A phenylalanine stood at the centre of the site, on a helical face rich in aromatic and aliphatic side chains. The target was a DUF4345 domain-containing protein from Flavobacteriaceae, possibly one domain of it, and the binder was a 64-residue minibinder. Every structure and binding outcome described here was predicted by computation, and none came from an assay.

Target sequence: MDFLFDTFLFVTKKDMLFYKNPKYKNLQLTLSAFVVISVSFVYGGNPSVFLPYVFGFDVIDIDLKNILRAIMGLYLAIGGFWVYGICNKNYWESATLINILFMGGLAFGRLVSTLLDGISPQFMVGLILEFMFMLWGIYNLKVYRKNNL

Starting binder sequence: DDPSIADILKIMKAGKAKFVDKIKREVKENGLDNYPTREIIKLGYMILELYDIFIEILEKLEAN

Here is the predicted structure of the unmutated complex.
């Protein structure tokens, strides 16, 4: 959590999100892949140990473990595809579009939970970061897709 | 006023160092013969490997 927050604050303070230099084309996907793959290990590696340690709530129900490990599988697959889009420019646009949908979908789901279930302070940080990464992905798509002409 | 990938690398490397310190604190406070601590250390090594992989990716982005 602290690393993600510190990295995001630094990036936004330096105006990194709106920088047009092609050198930064892959930065959003790189940071997204690091974060999402890391979280996948937390969710599905050993959820009954890792979730209490990282987030402070217990995971006992076998059904909840199954959900968390399914989410790990999804996160690894999508995070792996973002790395592929970094390495292969033919897939960069698809990776960025999926990233926008992924981050936007997560932010939407967290917003719904906030409205119906109440504020979760630790996952409110996630909502903000996911929304900002969605906007960053949209910006990158507008800026760097035109450069393919 | 030109942000650079080198600045992000500095943050990544500092984050890795903080994470190593967090793992060392966990071991110091709870001991290695404790099942939850042993599992947290395994997670820690996986996360440290990710740090190294993504630091290398960022270094390649900076070079290009």
């Amino acid at each position: 959590m602290d690393f993600l927050f510190d990295t995001f604050l630094f990036v936004t303070k330096k105006d990194m999100l709106f920088y047009k230099n092609p050198k930064y084309k892959n930065l959003q996907l790189t940071l997204s892949a690091f974060v999402v793959i890391s979280v996948s290990f937390v969710y599905g590696g050993n959820p009954s140990v890792f979730l209490p340690y990282v987030f402070g709530f217990d995971v006992i129900d076998i059904d909840l473990k199954n959900i968390l490990r399914a989410i790990m599988g999804l996160y690894l697959a999508i995070g792996g595809f973002w790395v592929y889009g970094i390495c292969n420019k033919n897939y960069w646009e698809s990776a960025t579009l999926i990233n926008i949908l992924f981050m936007g979908g997560l932010a939407f789901g967290r917003l719904v939970s906030t409205l119906l279930d109440g504020i979760s302070p630790q996952f409110m940080v996630g909502l903000i970061l996911e929304f900002m990464f969605m906007l960053w992905g949209i910006y990158n798509l507008k800026v760097y897709r035109k450069n393919n002409l | 006023d030109d942000p650079s990938i080198a600045d992000i690398l500095k943050i990544m490397k500092a984050g890795k160092a903080k994470f190593v310190d967090k793992i060392k604190r966990e071991v110091k406070e709870n001991g290695l013969d404790n099942y939850p601590t042993r599992e947290i250390i395994k997670l820690g090594y996986m996360i440290l490997e990710l740090y190294d992989i993504f630091i290398e990716i960022l270094e390649k982005l900076e070079a290009n």

That phenylalanine, the target's F34, was surrounded by the binder's M12, L50, Y51 and F54. The binder's second helix ran along the target from N46 to K23, with polar contacts at either end and nonpolar ones between. Its first helix lay against the target's F3, F10, L27 and L31. Each mutant was compared with the parent, the best design up to that point.

The first mutant was E39W+I40L. In the second helix, E39 had hydrogen-bonded to the target's N46 and touched V49, while I40 lay against V49 and Y53. The pair brought a probable large impairment of predicted binding, with no reliable placement on the target. Tryptophan may have been a poor substitute for a carboxylate beside the asparagine, though the altered branching at position 40 could also have mattered.

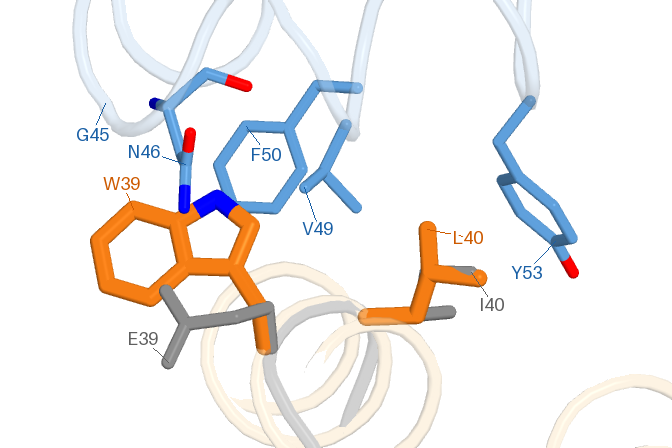
E39W+I40L near the target's N46, V49 and Y53, with old side chains in gray, new ones in orange and target residues in blue. These views use one predicted model apiece and draw its polar contacts as dashes; a bond that most other predictions lack is treated as absent in the text.

L50Y altered the middle of that helix, where the leucine nestled among the target's F34, I37, S38 and F41. The prediction flagged a possible large loss of affinity, and no trustworthy complex emerged. This largely nonpolar hollow probably had little room for a rigid ring carrying a hydroxyl.

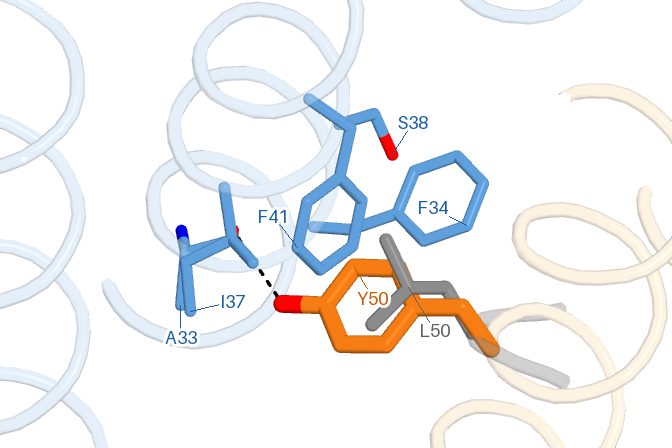
L50Y among the target's F34, I37, S38 and F41.

D2P+D7A removed two acids near the binder's N-terminus. D2, in the opening loop, had grazed the target's Y19, and D7, in the first helix, had rested on F10. Binding was expected to be stronger than the parent's, and this mutant became the new parent. P2 met the target's F18, A7 made no lasting contact, and the binder's I5 reached L27, although I47 left F41. Shedding charge beside aromatic rings may have helped, but neither swap was tested alone.

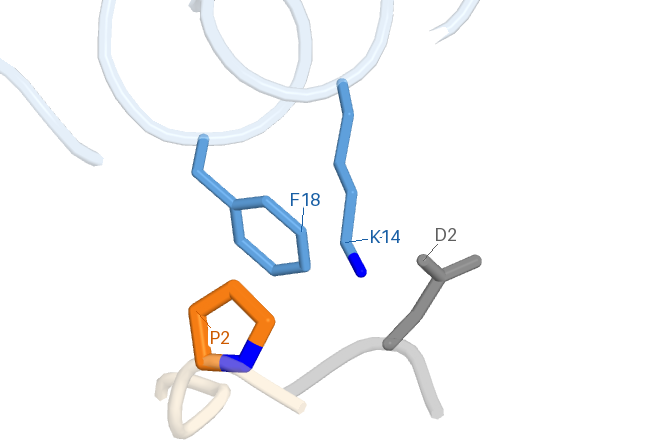
D2P beside the target's K14 and F18.

M12Q+E39R+L43T involved both helices. M12 had leaned on the target's F34, E39 had bonded to N46, and L43 had sat among F41, V42 and F50. A severe impairment was the probable result, as the model could not settle on a binding mode. Two greasy side chains had turned polar and a charge had been reversed, any of which might have been responsible.

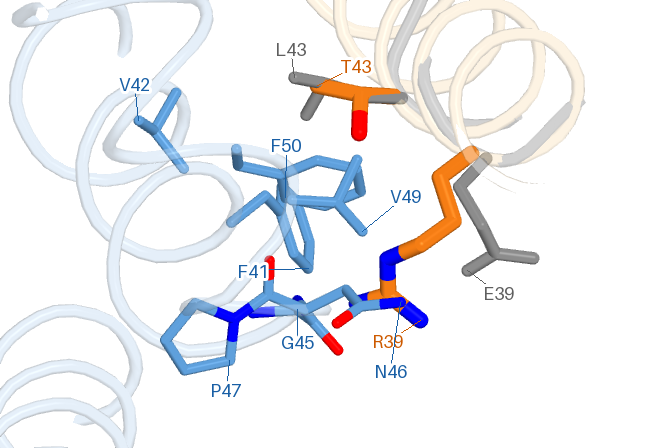
L43T and E39R near the target's F41, V42, N46 and F50.

P36M replaced a proline early in the second helix that only brushed the target's V49. It was flagged for a possible loss of affinity. The methionine did reach V49, but the binder's I40 lost that same partner, while P2 parted from the target's F18 and E26 from Y53. The longer side chain seemed to displace a neighbour rather than add to the interface.

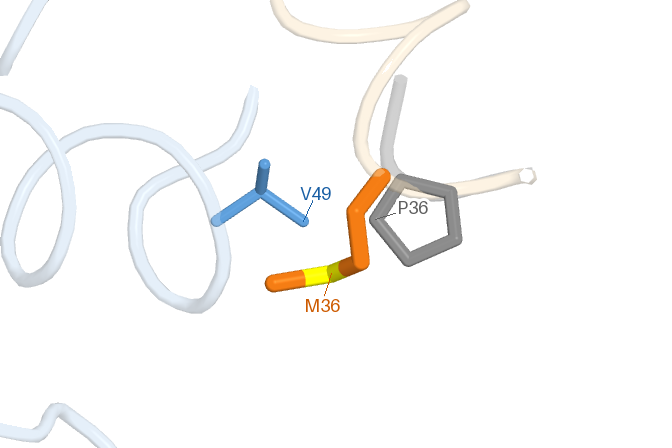
P36M next to the target's V49.

In M46F+L58Q, the outgoing methionine had touched the target's F41 and the leucine had covered T30. Binding was expected to be far weaker than the parent's. F46 spanned the target's I37 and F41, and Q58 hydrogen-bonded to T30. However, the binder shifted, and although P3 gained a backbone bond to the target's Y24, the first helix lost contacts with L27, L31 and Y53. The new bonds apparently did not repay the lost packing.

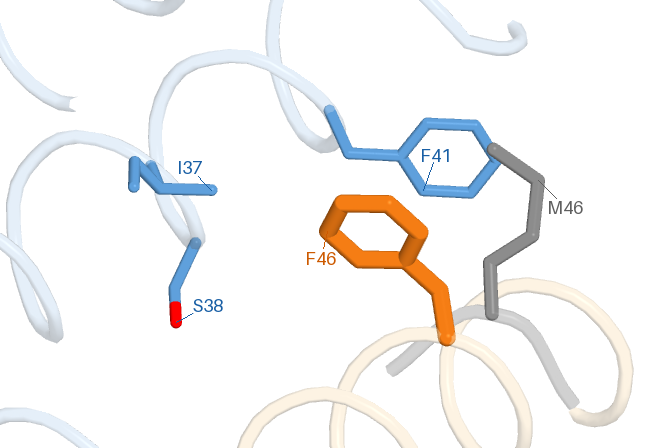
M46F against the target's I37, S38 and F41.

I23F+L58Q combined a swap at a first-helix position that had no regular partner on the target with the same replacement of the leucine over T30. The calculation pointed to a probable impairment. F23 found no partner either, and Q58 merely skimmed the target's I86. The binder moved, so that S4 and A7 met the target's K23 while I5 left K23 and Y24. The shared glutamine was a plausible cause of this second displacement.

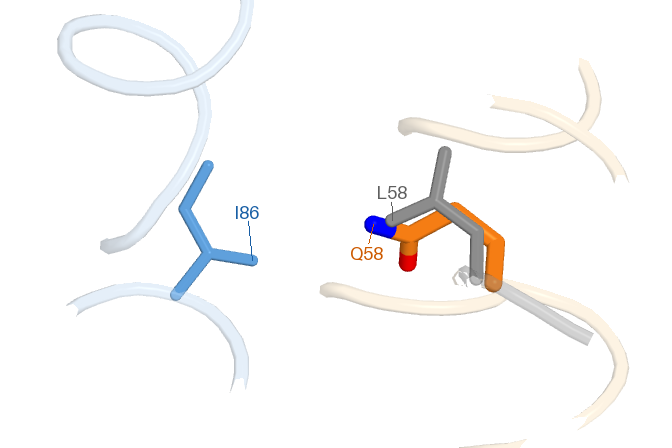
L58Q near the target's I86.

M12L+Y35A+I57H changed widely spaced residues. M12 had contacted the target's F34, Y35 had bonded to N46 and lain on V49, and I57 had touched T30. The prediction flagged a possible steep drop in affinity. L12 kept F34, but A35 no longer reached the target and H57 hardly met T30. Weakened contacts at both ends of the second helix offered a likely explanation, though the swaps could not be separated.

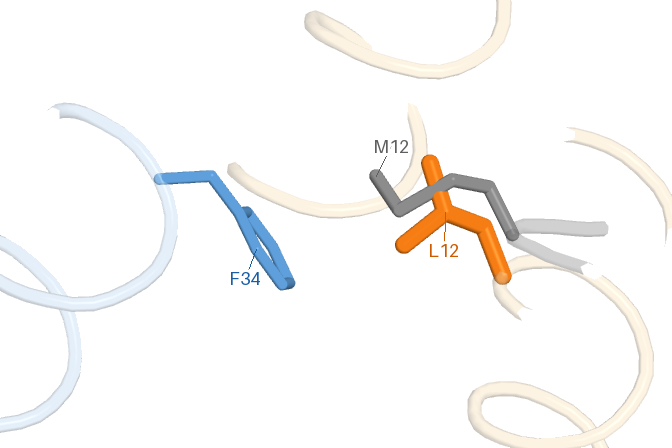
M12L beside the target's F34.

I47E put an acid where isoleucine had rested on the target's S38. Binding was expected to be on par with the parent's, and the parent was retained. The glutamate hydrogen-bonded to S38, while the binder's N-terminal region lost contacts with the target's F18, L27 and L31. The serine hydroxyl may have given the carboxylate just enough compensation for leaving water.

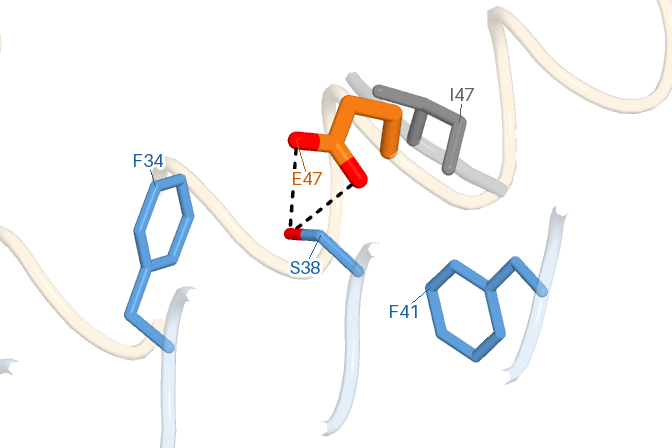
E47 of the I47E mutant among the target's F34, S38 and F41.

F19K+M46F+E56K introduced lysines at two positions with no persistent target contact, and again replaced the methionine on the target's F41. The result was a probable improvement in predicted binding, and all three swaps were carried forward. F46 covered the target's I37 as well as F41, although L50 gave up F41 and E26 lost Y53. Neither lysine engaged the target steadily. A broader ring on this nonpolar patch may have helped, but so might the change in surface charge.

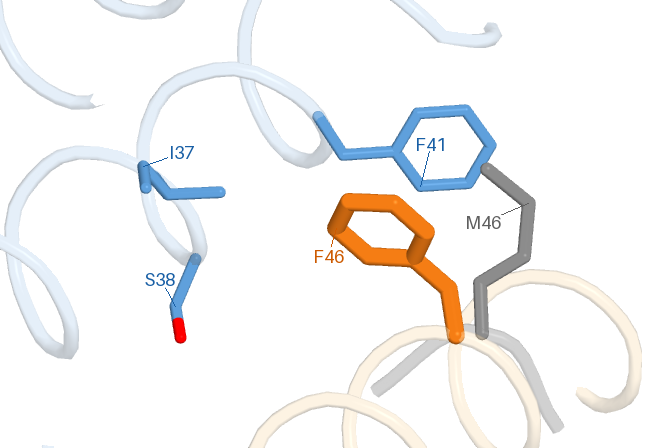
M46F alongside the target's I37, S38 and F41.

L58Q was then made alone, removing the leucine that lay on the target's T30. It was flagged for a possible major loss of affinity, and the binder had no dependable position. With the swap isolated, the glutamine became the likeliest culprit in the earlier mutants that contained it. The surface around the threonine, with its methyl group and neighbouring leucines, seemed to suit a hydrocarbon better than an amide.

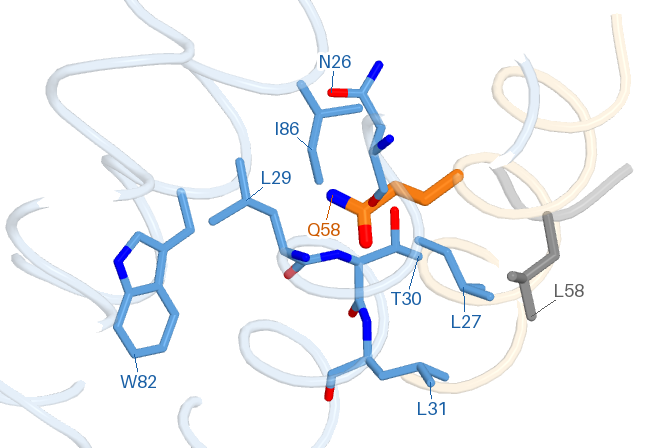
L58Q near the target's L27, T30, L31 and I86.

I23F+L58Q returned on the new parent, where I23 still stood clear of the target and L58 still met T30. Binding was expected to be much weaker than the parent's, and the arrangement of the complex was uncertain. The added phenylalanine evidently could not offset the glutamine.

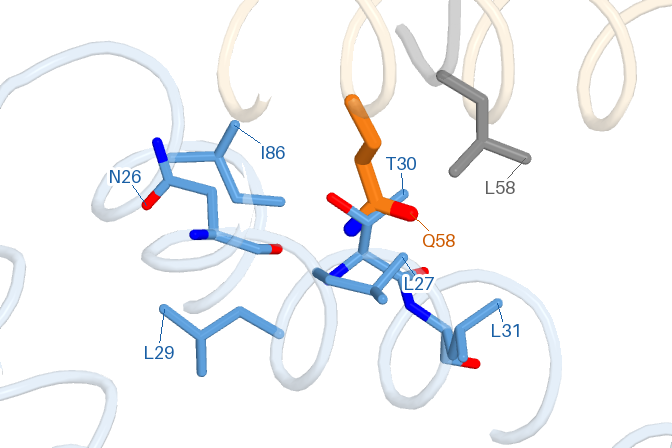
L58Q amid the target's N26, L27, T30 and I86.

E39K+L43F+E62Q altered both ends of the second helix. E39 had engaged the target's N46 and V49, L43 had fitted among F41, V42 and F50, and E62 had formed a salt bridge with K23. A large impairment was probable, with no credible docking predicted. The loss of either acid could have contributed, as could crowding by the new ring.

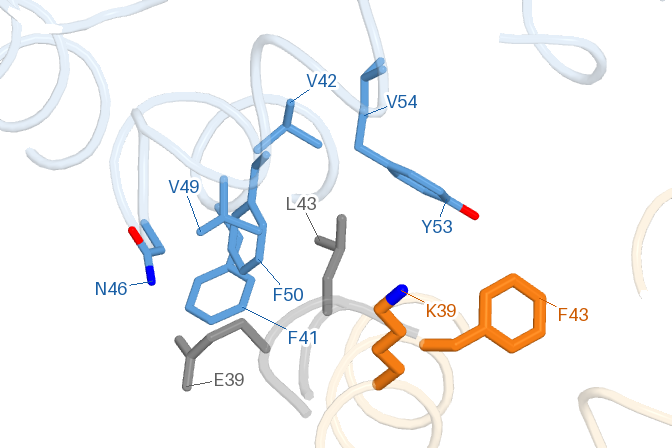
L43F and E39K near the target's F41, V42, N46 and F50.

P3A+S4K changed the opening loop, where P3 had lightly touched the target's Y19 and Y24, and S4 had grazed Y24. The prediction flagged a possible large loss of affinity and left the binder's position unresolved. Such faint contacts did not explain the result, although the proline may have held the loop in a useful shape.

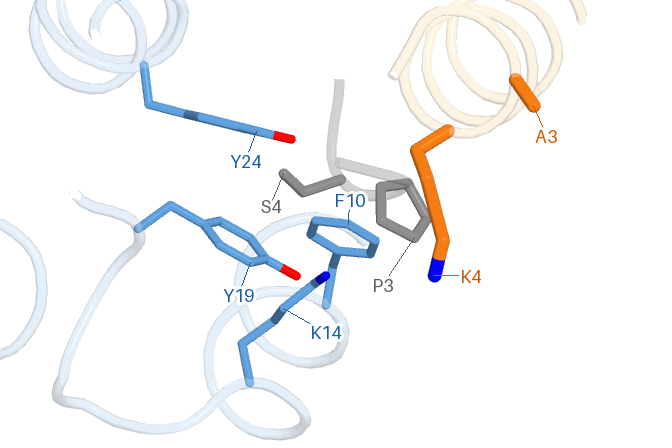
P3A+S4K near the target's K14, Y19 and Y24.

M12F+L43F+Y51F placed phenylalanine at three positions. M12 and Y51 had both pressed on the target's F34, and L43 on F41, V42 and F50. Binding was expected to fall far below the parent's, and no convincing complex was found. The larger side chains at 12 and 43 may have overfilled their spaces, though the missing tyrosine hydroxyl could not be excluded.

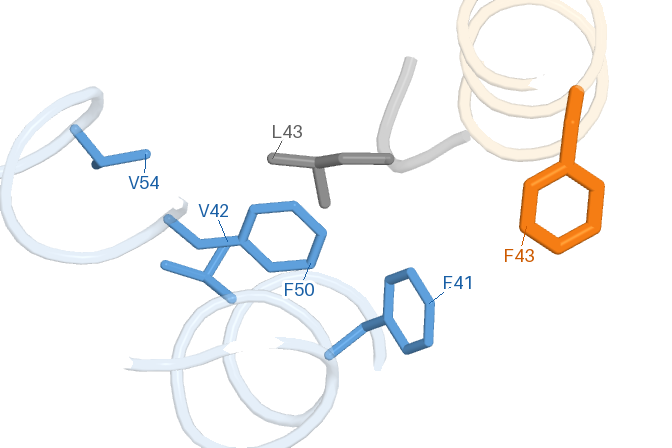
L43F among the target's F41, V42 and F50.

In P2E+S4D+L58H, the proline had by now no stable contact, the serine just reached the target's Y24, and the leucine lay on T30. These swaps amounted to a probable severe impairment, with the binding mode left in doubt. Histidine fitted the pattern of polar residues faring poorly at 58, but the acids added to the loop were also suspects.

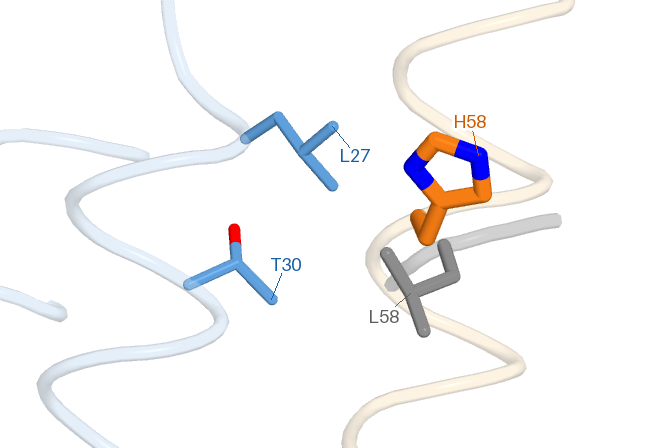
L58H beside the target's L27 and T30.

I47N+F54Y replaced the isoleucine on the target's S38 and the phenylalanine lodged among T30, A33, F34 and V83. The pair was flagged for a possible large affinity loss, and could not be placed with any certainty. Since position 47 had tolerated glutamate, suspicion fell more on the tyrosine, whose hydroxyl may have been forced into a mostly nonpolar pocket. Neither swap was isolated.

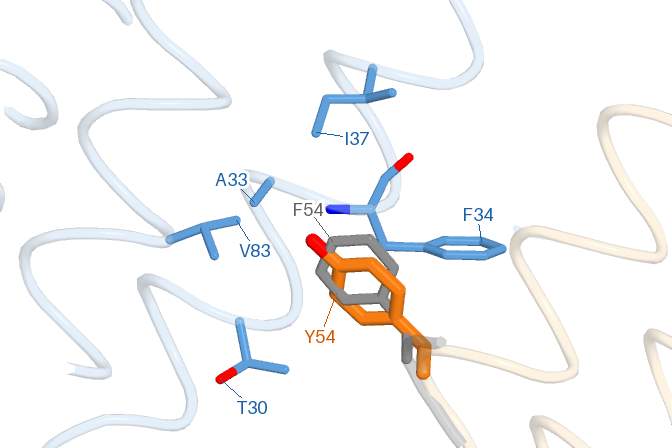
F54Y among the target's T30, A33, F34, I37 and V83.

K16Y exchanged a first-helix lysine that had made no sustained contact with the target. Binding was expected to be stronger than the parent's, and the swap was kept. Y16 settled against the target's F3 and the binder shifted. P2 and P3 gained backbone hydrogen bonds with the target's K23 and Y24, and I5 reached N26, while I5 left K23, I8 left L31 and M12 left F34. The new aromatic pairing probably drew the first helix into a more favourable position.

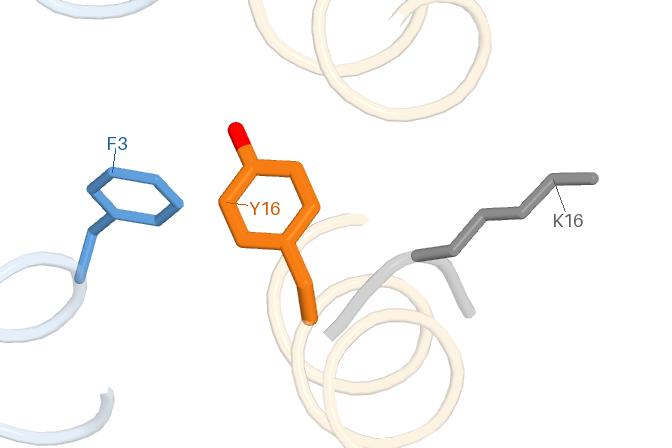
K16Y next to the target's F3.

This mutant was the best design overall, carrying D2P+D7A+K16Y+F19K+M46F+E56K. It was predicted to bind far better than the starting design, through a confidently modelled interface.

Final binder sequence: DPPSIAAILKIMKAGYAKKVDKIKREVKENGLDNYPTREIIKLGYFILELYDIFIKILEKLEAN

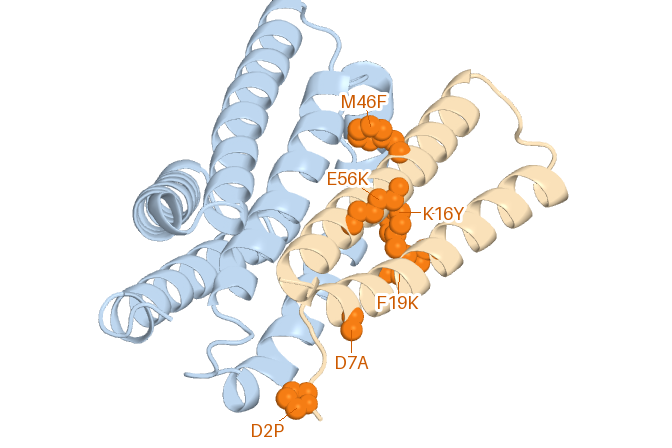
The final complex, with the target in pale blue, the binder in pale orange and the side chains that differ from the start as orange spheres.

The predictions favoured a binder whose second helix laid closely fitted nonpolar residues along the target: I40 on V49 and Y53, L43 on F50, F46 on F41, L50 on F34, I37 and S38, Y51 on F34, and F54 on A33, F34, I37 and V83. Binder residues Y35 and E39 supplied hydrogen bonds to the target's N46, and position 47 accepted either isoleucine or glutamate opposite S38. In the first helix, the models favoured an aromatic ring at 16 for the target's F3, with nonpolar I5, I8 and M12 covering the region around F10, L27 and L31. The binder's K19 ended in a salt bridge with the target's D6, and the prolines at 2 and 3 lay in a loop bonded through the backbone to the target's K23 and Y24.

The clearest things to avoid, each shown by a single swap, were tyrosine at 50, glutamine at 58 and, less severely, methionine at 36. Leucine remained the favoured residue at 58, even though it had no steady target contact in the final model. Replacing E39 or L43, or adding a hydroxyl to F54, also accompanied large predicted losses, but only in combination with other swaps. Overall, the predictions favoured preserving the snug centre of the interface and adding aromatic contact along its edges.